Engineer: The target is a bacterial putative collagen-binding domain-containing protein: MRNNLGYTVSYANKMDLAKMTPKGGLSSTGYCLAQTPSVGAEYLVYAPNGGSFTVNLSATTRVLNVEWFDPSSGSTTSGGSVSGGSTQTFTPPFSGDAVLYLVDAAGHN

The starting nanobody is: QVQLVESGGGLVRPGGSLRLSCAASGSILNNLLVGWYRQAPGKQRELVARILFSGFTYYADSVKGRFTISRDNAKNAVYLQMNSLKPEDTAVYYCNAEDFRDEGVEYWGQGTQVTVSS

How does it sit?

Analyst: Numbering each chain sequentially, not by an antibody scheme, the binder's CDR2 lays Leu52, Phe53, Phe56 and Tyr58 across target Leu33, Tyr31, Tyr46, Thr8 and Leu17, while binder Arg50 hydrogen-bonds to the target backbone. Binder Leu33 in CDR1 and Phe100 in CDR3 both rest on target Pro22 and Leu33. All structures and outcomes here are model predictions, untested by experiment.

Engineer: Does changing binder Leu33 to Phe and Phe100 to Asp disrupt association?

Analyst: Yes, predicted association is severely disrupted. The variant cannot be placed reliably, so its contacts are unknown. A charge beside nonpolar target Pro22 and Leu33 may be costly, or the new ring may crowd them.

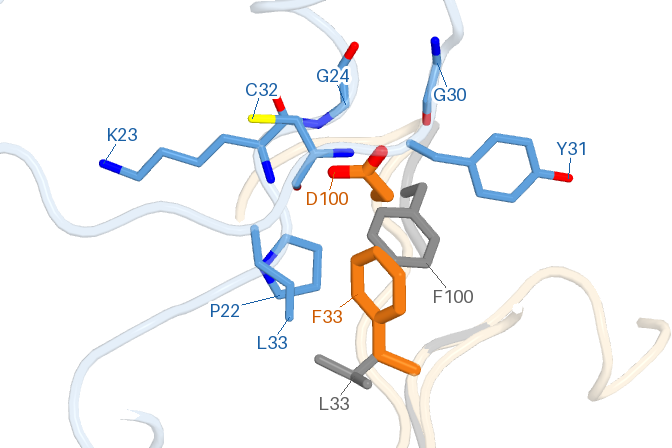
Binder Leu33 to Phe and Phe100 to Asp are overlaid on the parent's pose near target Pro22 and Leu33, with old side chains gray, new ones orange and target residues blue. These views use one predicted model apiece and draw its polar contacts as dashes; the discussion ignores those that don't recur across predictions.

Engineer: How does Phe53 to Leu with Phe100 to Tyr rank against the start?

Analyst: The start is predicted to bind far more strongly. No dependable pose emerges. Losing the ring against target Tyr31 and Tyr46 may hurt, but this step cannot separate the substitutions.

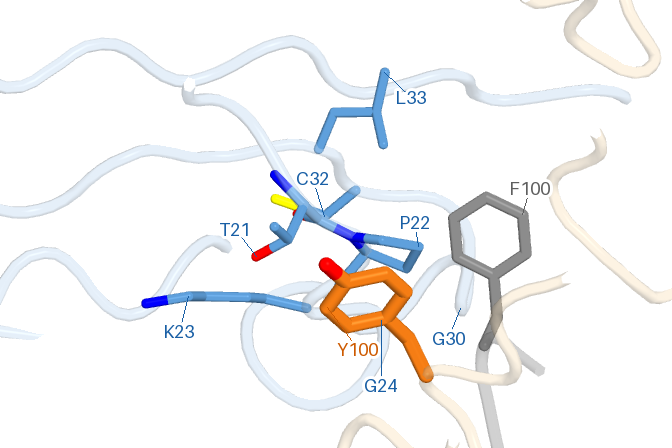
Binder Phe100 to Tyr is overlaid on the parent's pose near target Pro22, Gly24 and Leu33.

Engineer: What is the expected effect of Leu52 to Ile with Phe100 to Tyr?

Analyst: It is expected to enhance binding greatly, and this becomes the parent for further steps. Ile52 keeps target Leu33 and adds Leu17. Tyr100 keeps the old ring's contacts, adds target Tyr31 and forms a backbone-to-backbone hydrogen bond with target Gly24. Binder Asn31, Phe53 and Phe56 also gain contacts, suggesting that the pair seats the whole face better.

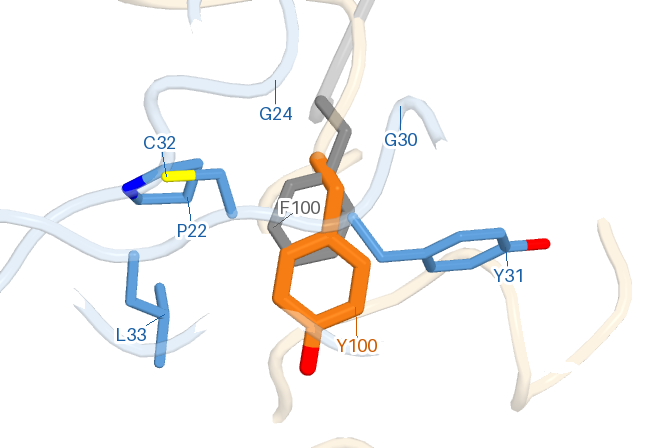
Binder Phe100 to Tyr is shown with target Pro22, Gly24, Tyr31 and Leu33.

Engineer: Would Phe56 to Ile with Tyr100 to Leu be a step backward?

Analyst: Yes, modelled binding worsens. Ile56 holds target Tyr11 and Leu44 but lets go of Thr8, Phe69 and Val99. Leu100 keeps tyrosine's packing partners but loses the bond to target Gly24. Being hydrophobic is apparently insufficient at one or both positions.

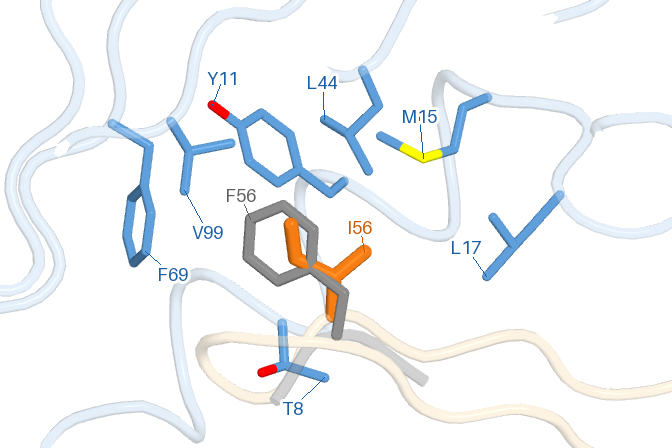
Binder Phe56 to Ile is shown among target Thr8, Tyr11, Leu44, Phe69 and Val99.

Engineer: Does Gly55 to Ile leave the target bound more firmly?

Analyst: Yes, more firmly in the prediction, and it is carried forward. Glycine only grazes target Thr8, whereas isoleucine lies against target Thr8, Tyr46 and Pro71. Its branched hydrocarbon probably covers surface that glycine leaves bare.

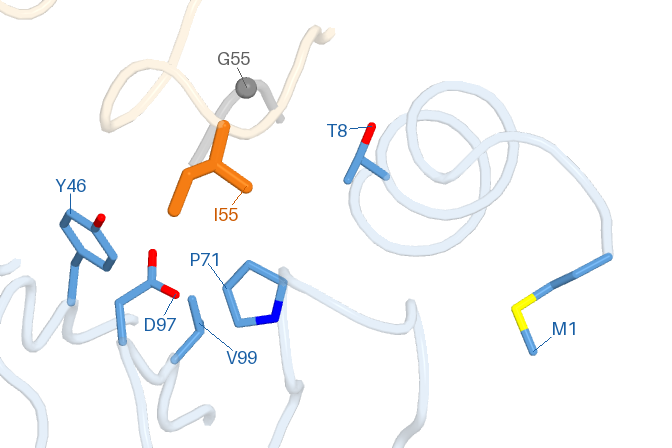
Binder Gly55 to Ile is shown with target Thr8, Tyr46 and Pro71.

Engineer: Does Phe53 to Trp with Ile55 to His disrupt association?

Analyst: No, computed association is essentially unaffected, so the parent stays. Trp53 trades target Leu33 for Val45 while keeping Tyr31, Leu44 and Tyr46. His55 still meets target Tyr46 and Pro71 and has a backbone hydrogen bond with Thr8. Both rings seem to cover much the same ground as before.

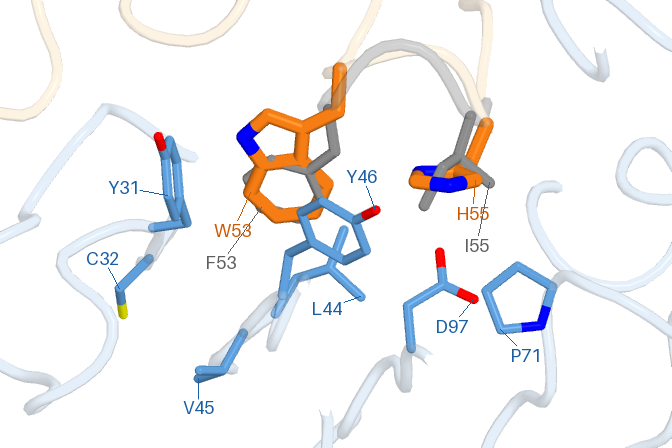
Binder Phe53 to Trp and Ile55 to His are shown with target Tyr31, Val45, Tyr46 and Pro71.

Engineer: Rank Asn30 to Asp with Ser54 to Gly against the parent.

Analyst: The variant is predicted to be stronger and becomes the parent. Neither old residue has a steady contact. Now Asp30 touches target Met1, and the Gly54 backbone hydrogen-bonds to that of target Asn4. Dropping a side chain may let the backbones approach, though either substitution could supply the gain.

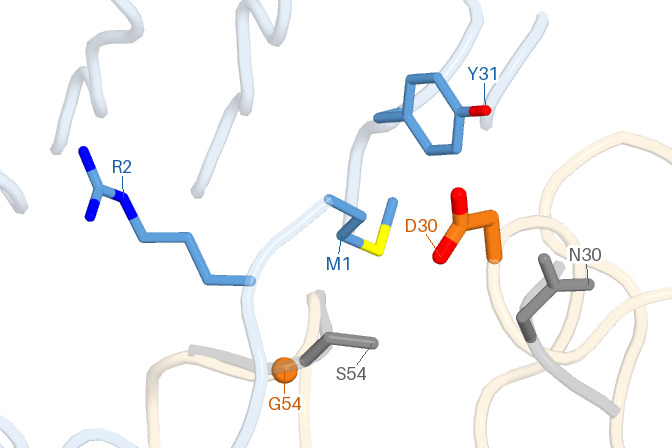
Binder Asn30 to Asp and Ser54 to Gly are shown with target Met1, Arg2 and Tyr31.

Engineer: What should I expect from Ile28 to Thr with Glu106 to Asp?

Analyst: No real effect on binding is expected, and neither is kept. Both positions lack a lasting target contact before and after. A hydrogen bond from binder Asn31 to target Tyr31 appears without evident benefit.

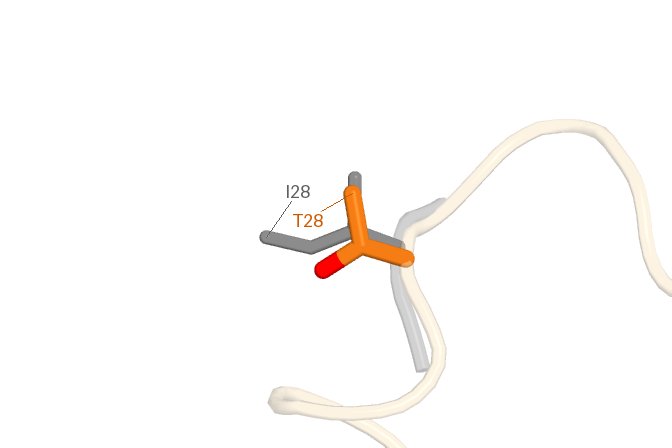
Binder Ile28 to Thr is shown with no target residue near enough to draw.

Engineer: Would Gly54 to Val set the binder back?

Analyst: Yes, predicted binding worsens sharply. The backbone bond to target Asn4 disappears, and valine merely brushes target Tyr46. Binder Leu47 and Tyr58 also lose target Ala18. A branched side chain probably disturbs a close approach or loop shape that glycine permits.

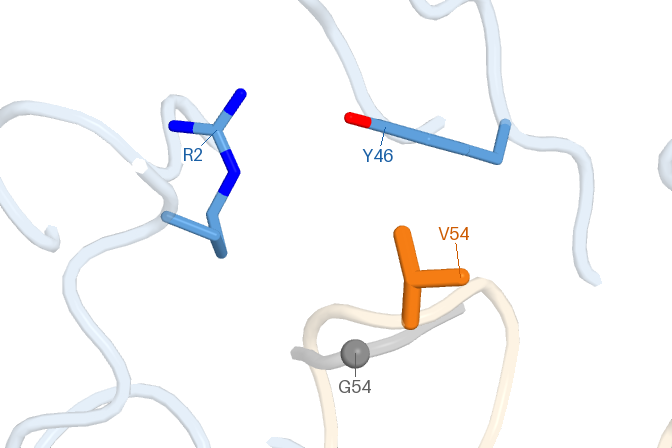
Binder Gly54 to Val is shown with target Arg2 and Tyr46.

Engineer: Is the target held more firmly with Arg101 to Glu?

Analyst: No, less firmly, as modelled. Arginine skims target Gly30 and glutamate settles against it, so the contacts do not explain the loss.

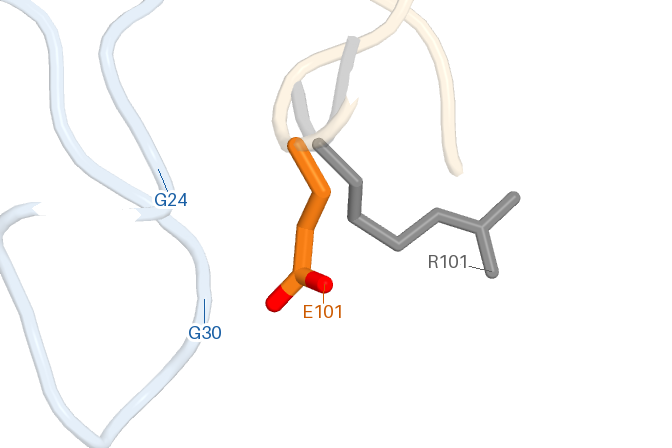
Binder Arg101 to Glu is shown with target Gly24 and Gly30.

Engineer: Does Phe53 to Leu with Arg101 to Lys disrupt association?

Analyst: Yes, predicted association weakens. Leu53 retains target Leu44 and Tyr46 but exchanges Tyr31 for Leu33, while Lys101 rests on target Gly30. An aromatic ring may suit those tyrosines better, but the arginine is lost too, so the blame is unclear.

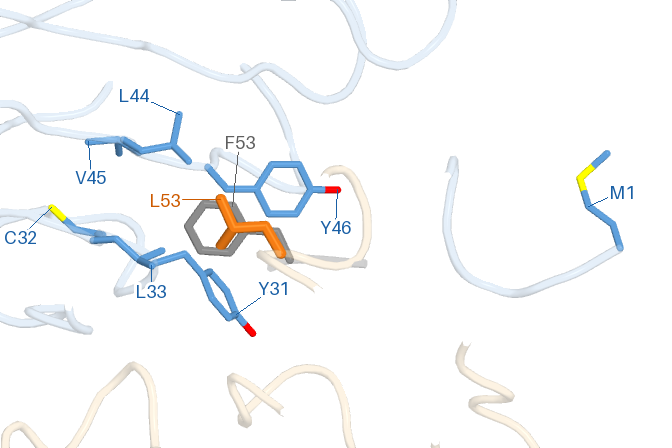
Binder Phe53 to Leu is shown with target Tyr31, Leu33, Leu44 and Tyr46.

Engineer: Which binds more strongly, the parent or Arg50 to Phe with Phe56 to Ala?

Analyst: The parent, by a large computed margin. Phe50 touches target Leu17 but cannot make arginine's hydrogen bond to its backbone. Phe56 spans a mostly nonpolar patch including target Tyr11, Met15, Leu44, Phe69 and Val99; Ala56 reaches only target Leu5, and the pose shifts. Both losses plausibly matter.

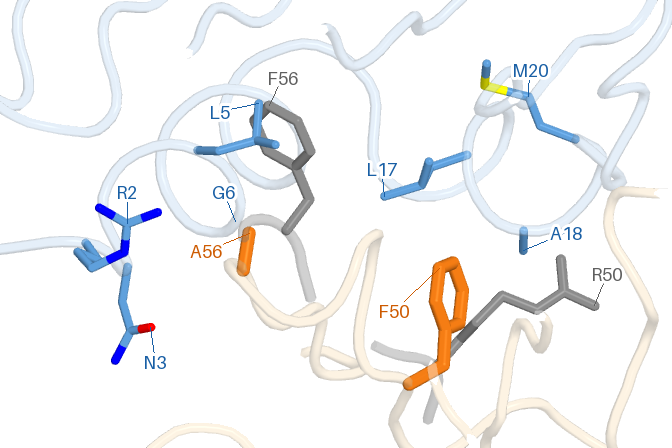
Binder Arg50 to Phe and Phe56 to Ala are shown with target Leu5, Leu17 and Met20.

Engineer: What effect is expected from Arg50 to Met with Tyr100 to Gln?

Analyst: Binding is expected to diminish greatly. Met50 gives up the bond to target Leu17 and finds no steady partner. Gln100 keeps target Tyr31 but loses Leu33 and the Gly24 bond. The cost probably reflects some combination of lost hydrogen bonding and lost ring surface.

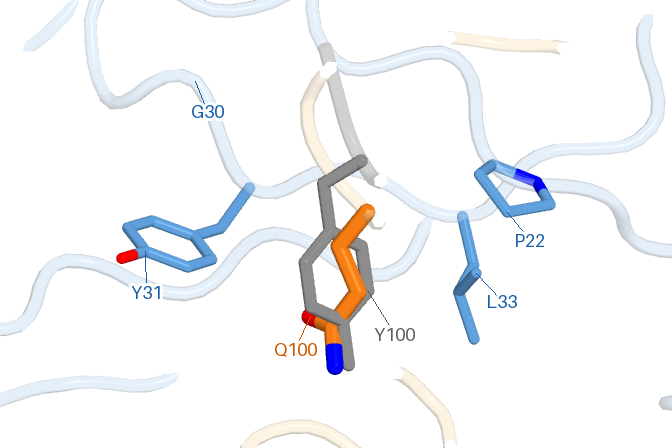
Binder Tyr100 to Gln is shown with target Pro22, Tyr31 and Leu33.

Engineer: Would Gly54 to Leu with Thr57 to Ser be a step backward?

Analyst: Yes, modelled binding worsens. Leu54 loses the bond to target Asn4 and gains no stable contact. Position 57 remains marginal, lightly touching target Val9 and Ala12. The valine result points toward glycine's loss, though serine may contribute.

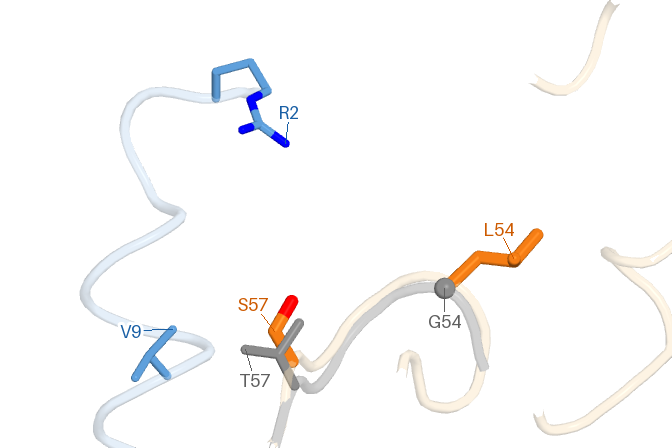
Binder Gly54 to Leu and Thr57 to Ser are shown with target Arg2 and Val9.

Engineer: Does Asp30 to Ser hold the target more firmly?

Analyst: No, about as firmly in the prediction, so Asp30 stays. Both residues touch target Met1. The charge seems dispensable, which hints that Gly54 matters more in their earlier joint gain.

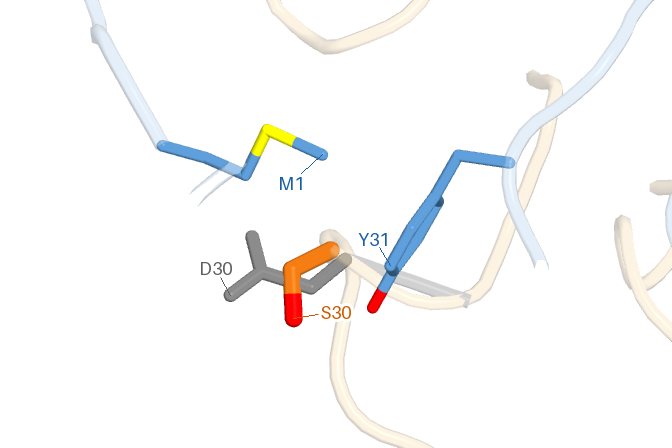
Binder Asp30 to Ser is shown with target Met1 and Tyr31.

Engineer: Does binder Leu33 to Glu with Tyr58 to Asn disrupt association?

Analyst: Yes, it is predicted to disrupt it badly. Glu33 keeps target Pro22 and adds target Leu33, but a carboxylate probably pays to shed water beside them. Asn58 loses the ring's packing against target Leu17 and Ala18. Either could be responsible.

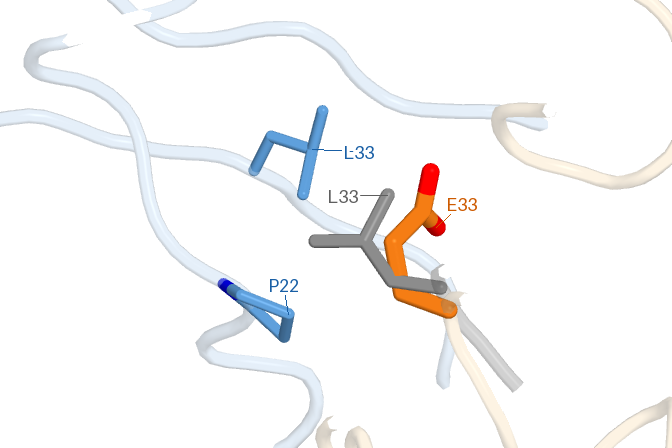
Binder Leu33 to Glu is shown with target Pro22 and Leu33.

Engineer: Which design is best overall?

Analyst: The one combining Asn30 to Asp, Leu52 to Ile, Ser54 to Gly, Gly55 to Ile and Phe100 to Tyr. It is predicted to bind far better than the start, with a confidently modelled interface: QVQLVESGGGLVRPGGSLRLSCAASGSILDNLLVGWYRQAPGKQRELVARIIFGIFTYYADSVKGRFTISRDNAKNAVYLQMNSLKPEDTAVYYCNAEDYRDEGVEYWGQGTQVTVSS

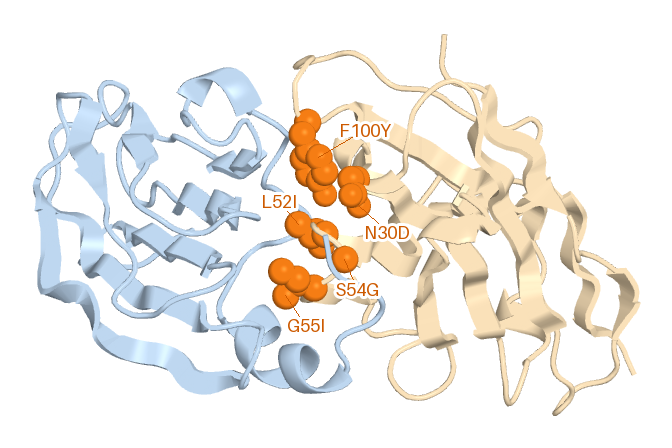
The final complex is shown with the target pale blue, the binder pale orange and side chains that differ from the start as orange spheres.

Engineer: What does this target want from a binder?

Analyst: The predictions favor a hydrophobic, ring-rich face secured by hydrogen bonds to the target backbone. CDR2 carries most of it: Ile52 on target Leu17 and Leu33, an aromatic at 53 by target Tyr31 and Tyr46, a substantial side chain such as Ile55 by target Pro71, Phe56 across the patch around target Phe69, and Tyr58 on target Leu17 and Ala18. In CDR3, Tyr100 covers target Tyr31 and Leu33. Binder Arg50, Gly54 and Tyr100 bond to the backbone of target Leu17, Asn4 and Gly24, respectively.

They disfavor bulk at binder position 54 and glutamate at 101. Paired substitutions also argue, less directly, against acids at binder positions 33 and 100, replacing Arg50 with a nonpolar residue, and removing the rings at 53, 56, 58 or 100.